A binder for the DUF493 domain-containing protein from Succinimonas has to satisfy two kinds of chemistry at once. At the site considered here, a group of strands and their neighboring loops expose aliphatic side chains and a tyrosine, which favor burial, right beside arginines, a lysine and a glutamate, which give up water only reluctantly. The binder must cover the first group while offering polar partners to the second.

The target sequence is: MIAAAFGEVLNFPCSVKFRFIGENSGELHDNVRKFFTEDLRIVPAEIAPGRISKNGRYLTLNVTVEVSSEDMMNTVYREGARVPLVVHVL

The starting binder, a nanobody of 120 residues, is: QVQLQESGGGLVQAGGSLRLSCAASGSVSGILNVDWDRQAPGKQRELVATIFSRGSTKYADSVKGRFTISRDNAKNTVYLQMNSLKPEDTAVYYCNALQITGGGDIEDYWGQGTQVTVSS

A model of the two together, with the target as the first chain:
Amino acid sequence: MIAAAFGEVLNFPCSVKFRFIGENSGELHDNVRKFFTEDLRIVPAEIAPGRISKNGRYLTLNVTVEVSSEDMMNTVYREGARVPLVVHVL
Amino acid sequence: QVQLQESGGGLVQAGGSLRLSCAASGSVSGILNVDWDRQAPGKQRELVATIFSRGSTKYADSVKGRFTISRDNAKNTVYLQMNSLKPEDTAVYYCNALQITGGGDIEDYWGQGTQVTVSS
């Protein structure tokens, strides 16, 4: 299920897919995985590569994870954007 | 989608300066970064500089200290200030933008390029 936009009411816990857009290097996947496993202390159900930009320089990672609260969702958007090589989180 | 137009190229003596502009028009929302690339004849395209929407920048080692990327959000324009130009900076310079489109994923868009020629 696609996560609701900010300001919508969700029934937690729920499965959410986040898009982590970042620089396409060998470290991006591990940086994103460690953000969830080490900082948030949850194992994503899946981290799957998504779209790669035409120049090959940027990559979407689709992270499917169970979200327990609105606070957790907001933390992913806020702190996920600060993960090394990450440009934006949707 | 965004449309990009480069300008400001030309012929300049070694040691001189040029400022390139990358003007964005059309749908400008959702731009995550703008890159300047260059390509000399017979060579691979290389990244020169990046400016991200949050304002941070990155530079290729070959241009650090000589080139500065900046932006003017009111004009939807990104600039590349090129100082201390060398003959090896001769290339076509392209801007490109990474944009989140209506499908909620990324797309990259390119301008047509502007020629920079540095004579010795």

All structures and binding outcomes described here are computed, not measured. Residues are numbered sequentially along each chain, without an antibody numbering scheme. Each variant is made from the current lead and compared with it, beginning with the starting design.

The first replacement is D35W, in CDR1, where the aspartate forms a salt bridge with target R57 and both hydrogen bonds to and lies against target Y58. Predicted affinity is far lower, and the variant has no reliable binding pose. An indole cannot supply the negative charge, and its bulk is probably hard to accommodate.

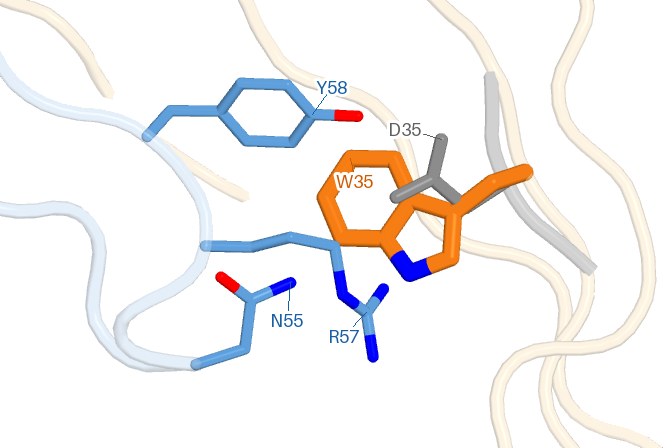
Binder replacement D35W is shown with the old side chain in gray, the new one in orange, and target N55, R57 and Y58 in blue. In every panel, a dashed line is a polar contact in that particular model; the text follows the consensus of the predictions, so the two can differ.

Nearby in CDR1, N33K replaces an asparagine that rests on target Y58 and hydrogen bonds to it. The variant has much lower predicted affinity. The lysine keeps those interactions, reaches target V87 and forms a salt bridge with target E23, but it also brings positive charge close to target R57. Binder D35 loses its packing on target Y58, and binder L47 no longer meets target R57. Repulsion and disturbed neighbors plausibly outweigh the gains.

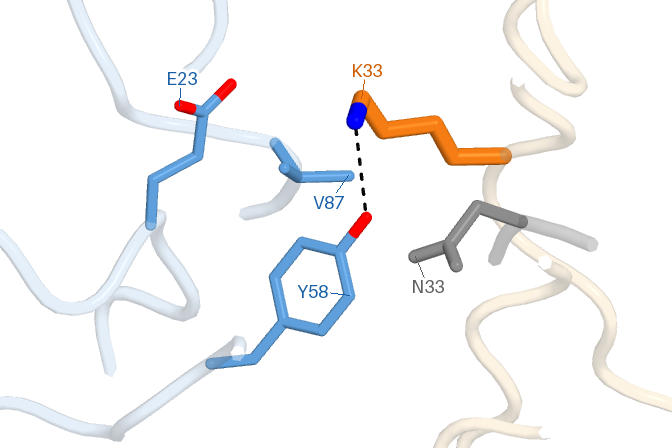
Binder N33K is shown with target E23, Y58 and V87.

In CDR2, K58G removes the lysine that pairs with target E23. Predicted affinity falls steeply, and no convincing complex emerges. Loss of the salt bridge is the simplest explanation, although glycine may also loosen the binder's own backbone.

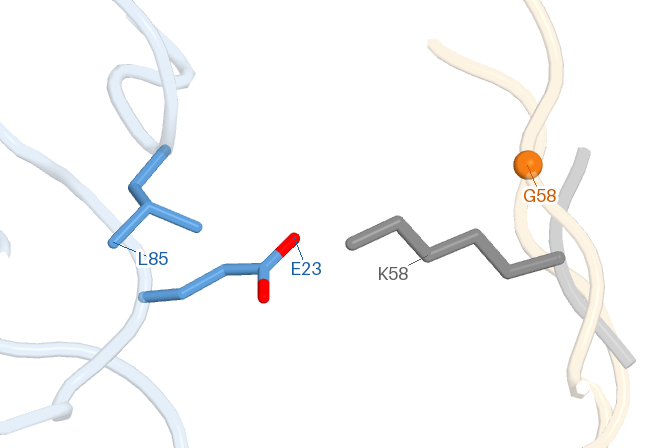
Binder K58G is shown with target E23 and L85.

N33W puts a large aromatic ring in place of the small CDR1 amide that contacts target Y58. The result is far lower predicted affinity, with the binder's placement left uncertain. Lysine and tryptophan differ chemically but are both larger than asparagine, which suggests that room at this position is limited.

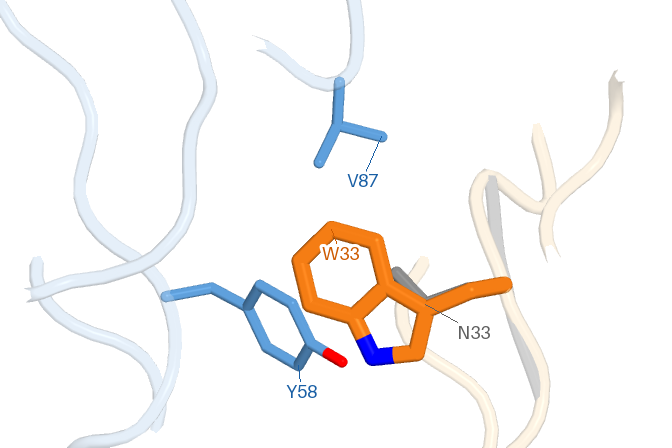
Binder N33W appears beside target Y58 and V87.

In CDR3, D105E lengthens an acid that lies against target R51 and hydrogen bonds to target T60. Predicted affinity is essentially unchanged, and the starting design remains the current lead. The glutamate only grazes target R19 and R51, while the backbone of binder G103 gains a hydrogen bond to target R19. Small losses and gains appear to cancel.

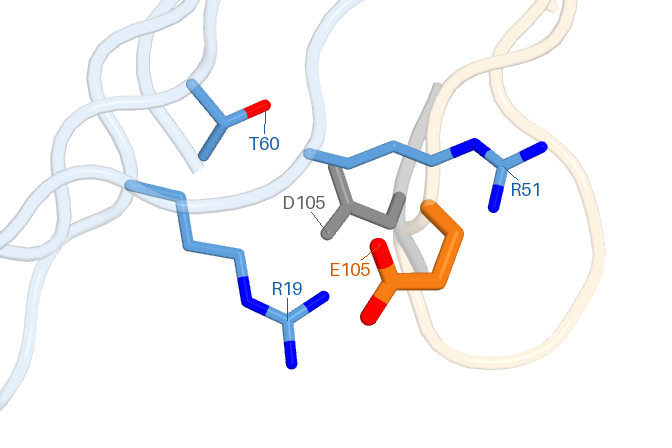
Binder D105E is shown with target R19, R51 and T60.

D108E makes the same extension farther along CDR3. This aspartate fits against target S53 and K54, hydrogen bonds to the backbone of target K54 and N55, and bonds to that lysine through its own backbone too. Here predicted affinity is far lower, and no dependable pose is found. Since the charge is preserved, geometry is the likely cause: backbone partners cannot easily shift to meet a longer side chain.

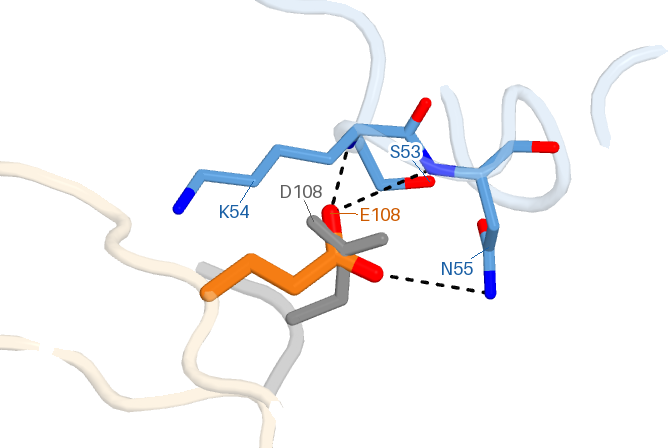
Binder D108E is shown with target S53, K54 and N55.

The next variant combines D35W with G104D. Binder D35 engages target R57 and Y58, while the backbone of G104, in CDR3, hydrogen bonds to target R19. Predicted affinity drops sharply, without a well-defined complex. D35W alone is enough for such a loss, so the variant says little about aspartate at position 104.

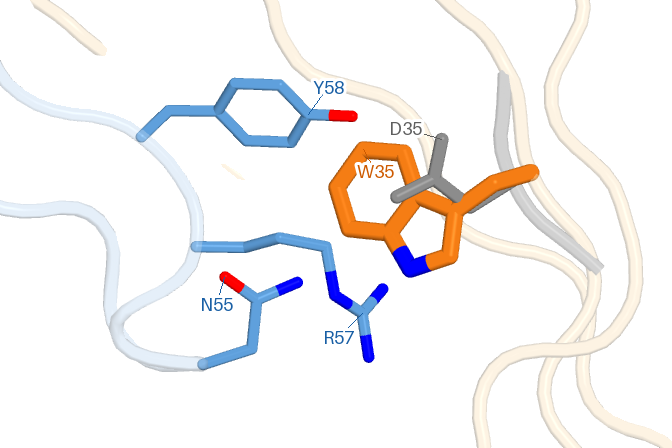
The D35W replacement of the paired variant is shown with target N55, R57 and Y58.

G104W places a large side chain on that same glycine, whose contact with target R19 is through the backbone. Predicted affinity is lower. The indole does settle against target R19 and L90, and binder D105 gains a salt bridge with target R51. However, D105 loses its hydrogen bond to target T60, and binder I106 and L32 lose contact with target L59 and V87, respectively. The added packing seems to come at the expense of the surrounding fit.

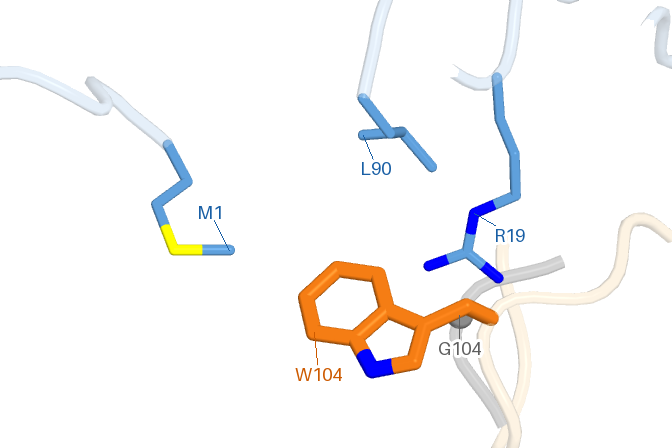
Binder G104W appears with target M1, R19 and L90.

T101D introduces an acid at a CDR3 position where threonine has no persistent contact with the target. Predicted affinity is higher, and this variant becomes the current lead. The new aspartate forms a salt bridge with target R51, as binder D105 now does, and binder I106 gains contact with target S53. The benefit probably comes from complementing a basic patch without giving up an existing interaction.

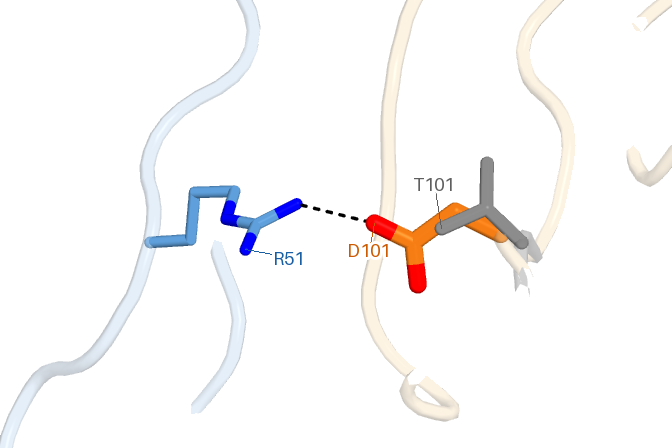
Binder T101D is shown with target R51.

With T101D carried forward, D108Q substitutes a longer, neutral amide for the aspartate that holds the target loop from S53 to N55. Much lower predicted affinity follows, and the pose is unresolved. Glutamine shares the extra length of glutamate and also lacks the charge, consistent with a need for a short carboxylate.

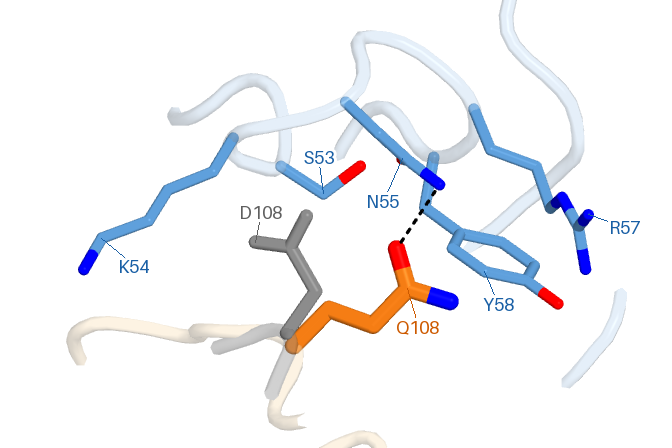
Binder D108Q is shown with target S53, K54, N55, R57 and Y58.

L98M and G103P are made together in CDR3, where the leucine lies against target Y58 and the glycine only brushes target R19. Predicted affinity is far lower. Methionine keeps the tyrosine contact and reaches target I21, and proline remains at the fringe of target R19, but binder D105 loses its packing on that arginine and its salt bridge with target R51. Proline may restrict the loop unfavorably, though the effects of the two replacements cannot be separated.

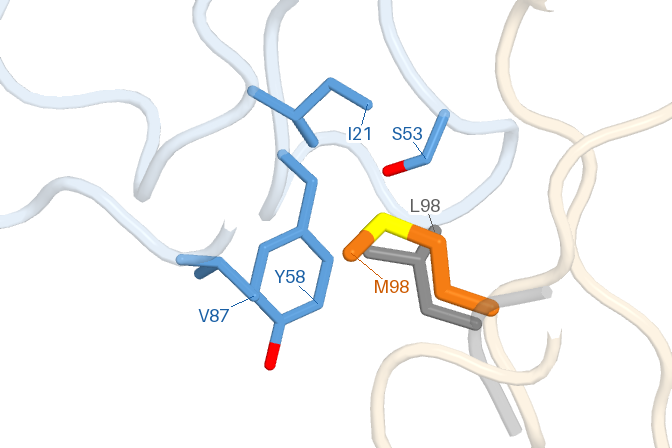
Binder L98M is shown with target I21, S53, Y58 and V87.

Another CDR3 pair is I100L with D105E. In the current lead, the isoleucine touches target L90, while the aspartate contacts target R19, pairs with target R51 and hydrogen bonds to target T60. The combination gives higher predicted affinity and becomes the current lead, with T101D retained. Leucine still meets target L90. Glutamate forms a salt bridge with target R19 and lies along target R51, although neither it nor binder D101 now forms a salt bridge there.

The longer acid may suit target R19, but the contacts alone do not explain the net gain. D105E by itself is neutral in the starting design, so the improvement could arise from I100L, from the presence of D101, or from the combination.

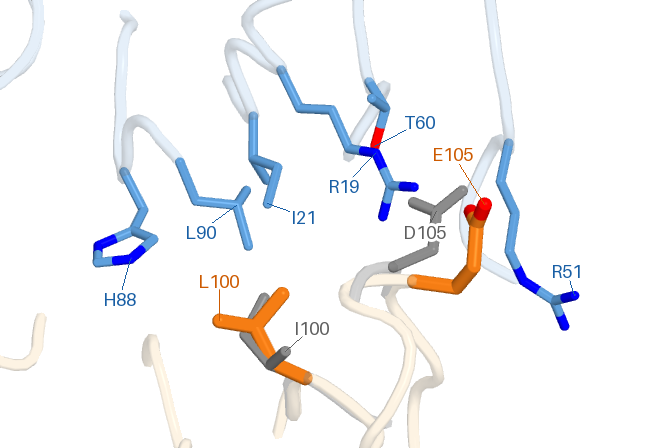
Binder I100L and D105E are shown with target R19, I21, R51, T60, H88 and L90.

I106L and D108Y come next, both in CDR3. The isoleucine nestles among target I21, R51, Y58 and L59, with a backbone hydrogen bond to the arginine, and the aspartate binds the target loop around K54. Predicted affinity falls a long way, and no credible arrangement of the complex is obtained. Tyrosine at the sensitive position 108 could account for this, leaving the tolerance for leucine at 106 unknown.

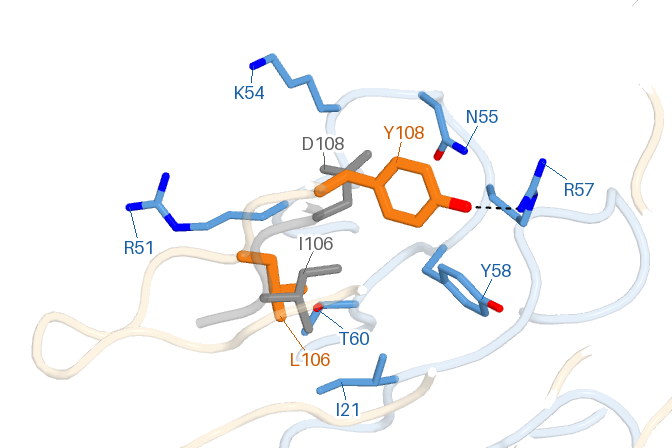
Binder I106L and D108Y appear with target I21, R51, K54, N55, R57, Y58 and T60.

D108Q is then made in the lead carrying L100, D101 and E105, where the aspartate still bonds to the backbone of target K54 and N55. Once again predicted affinity is far lower, with no settled pose. The changes elsewhere in CDR3 apparently do not relieve the dependence on this aspartate.

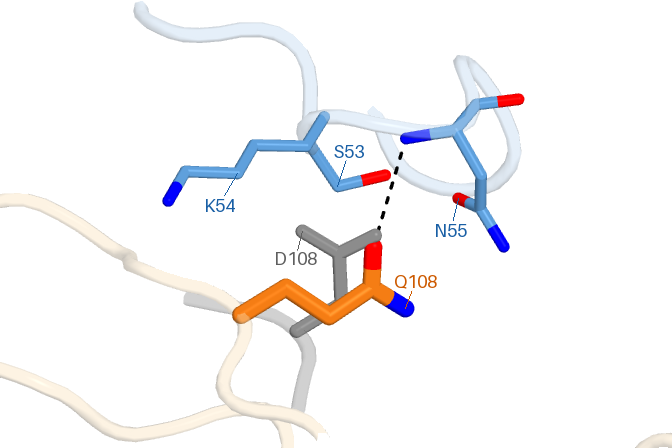
Binder D108Q is shown beside target S53, K54 and N55.

L98P replaces the CDR3 leucine that rests on target Y58. This variant has much lower predicted affinity and cannot be placed reliably on the target. Proline lacks both the reach of leucine and a backbone NH, so it may remove the packing and distort the base of the loop together.

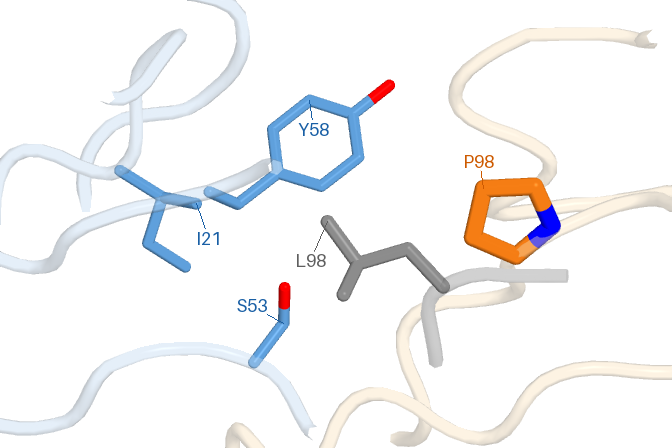
Binder L98P is shown with target I21, S53 and Y58.

L98Q with G103S changes the same leucine on target Y58, along with a glycine whose backbone now hydrogen bonds to target R19. A large decrease in predicted affinity results, and the binding mode is undetermined. A polar amide may suit the tyrosine less well, or serine may disfavor a turn that glycine allows. Neither replacement is tested alone.

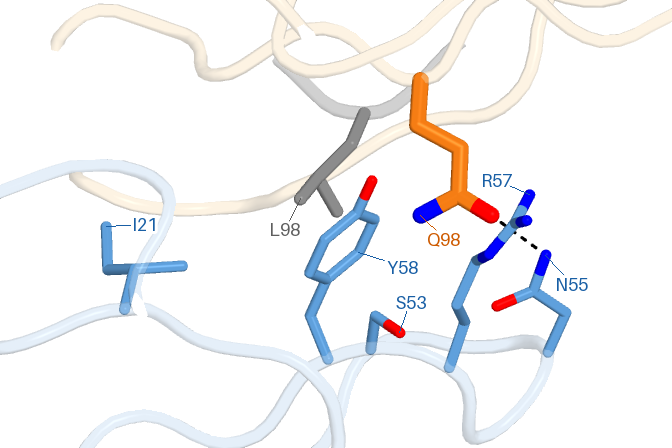
Binder L98Q appears with target I21, S53, N55, R57 and Y58.

L100A and D108S shorten two CDR3 side chains, the leucine touching target L90 and the aspartate bound to the target loop from S53 to N55. Predicted affinity is far lower, and there is no trustworthy pose to inspect. Serine probably cannot reproduce the carboxylate's hydrogen bonds, and alanine offers less nonpolar surface, so either or both may be responsible.

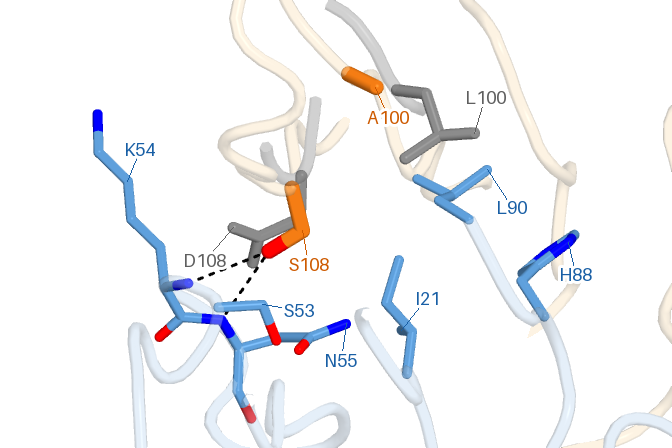
Binder L100A and D108S are shown with target I21, S53, K54, N55, H88 and L90.

In CDR2, F52Y adds a hydroxyl to the ring that sits against target V87. Predicted affinity stays about the same, and the replacement is not carried forward. Tyrosine preserves the packing and adds a hydrogen bond to target E23. That bond may do no more than repay the cost of taking its partners out of water.

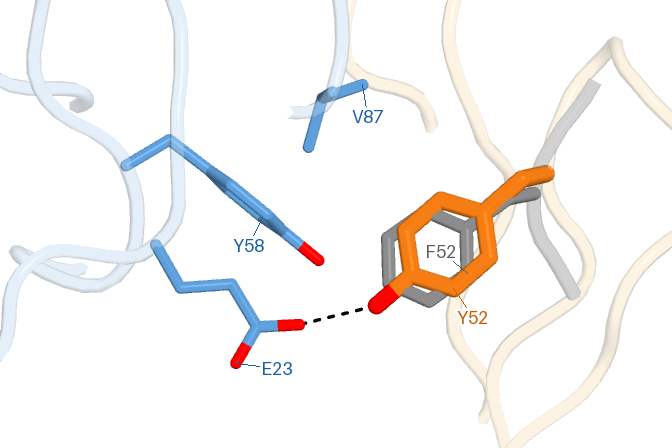
Binder F52Y is shown with target E23, Y58 and V87.

The best design overall thus carries I100L, T101D and D105E, all in CDR3. Its predicted affinity is higher than that of the starting nanobody, and its interface is modelled with confidence.

Its sequence is: QVQLQESGGGLVQAGGSLRLSCAASGSVSGILNVDWDRQAPGKQRELVATIFSRGSTKYADSVKGRFTISRDNAKNTVYLQMNSLKPEDTAVYYCNALQLDGGGEIEDYWGQGTQVTVSS

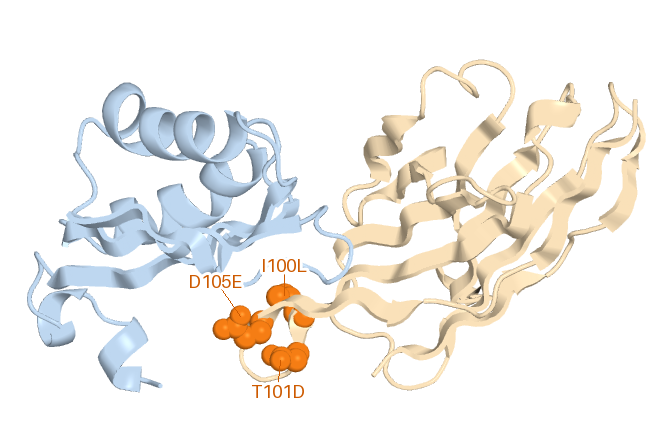
The whole final complex is shown with the target in pale blue, the binder in pale orange, and the side chains that differ from the start as orange spheres.

For this target, the predictions favor a binder that keeps its closely fitted polar contacts: a short acid at 108 for the backbone of target K54 and N55, aspartate at 35 for target R57 and Y58, a small amide at 33 for the same tyrosine, and lysine at 58 for target E23. Nonpolar cover in the model comes from binder L32, F52, L98, L100 and I106, spread over target I21, Y58, L59, V87, H88 and L90, with tyrosine also tolerated at binder position 52. The predicted gains lie in CDR3, where acids at 101 and 105, together with leucine at 100, face target R51, R19 and L90.

The predictions disfavor lengthening or neutralizing binder D108, enlarging N33 or D35, stripping the side chain from K58, and placing proline at 98 or tryptophan at 104. They also support keeping binder G103, although that evidence comes only from paired replacements. Above all, they favor adding negative charge opposite the target's basic patch from a position that is otherwise idle, while leaving the established fit undisturbed.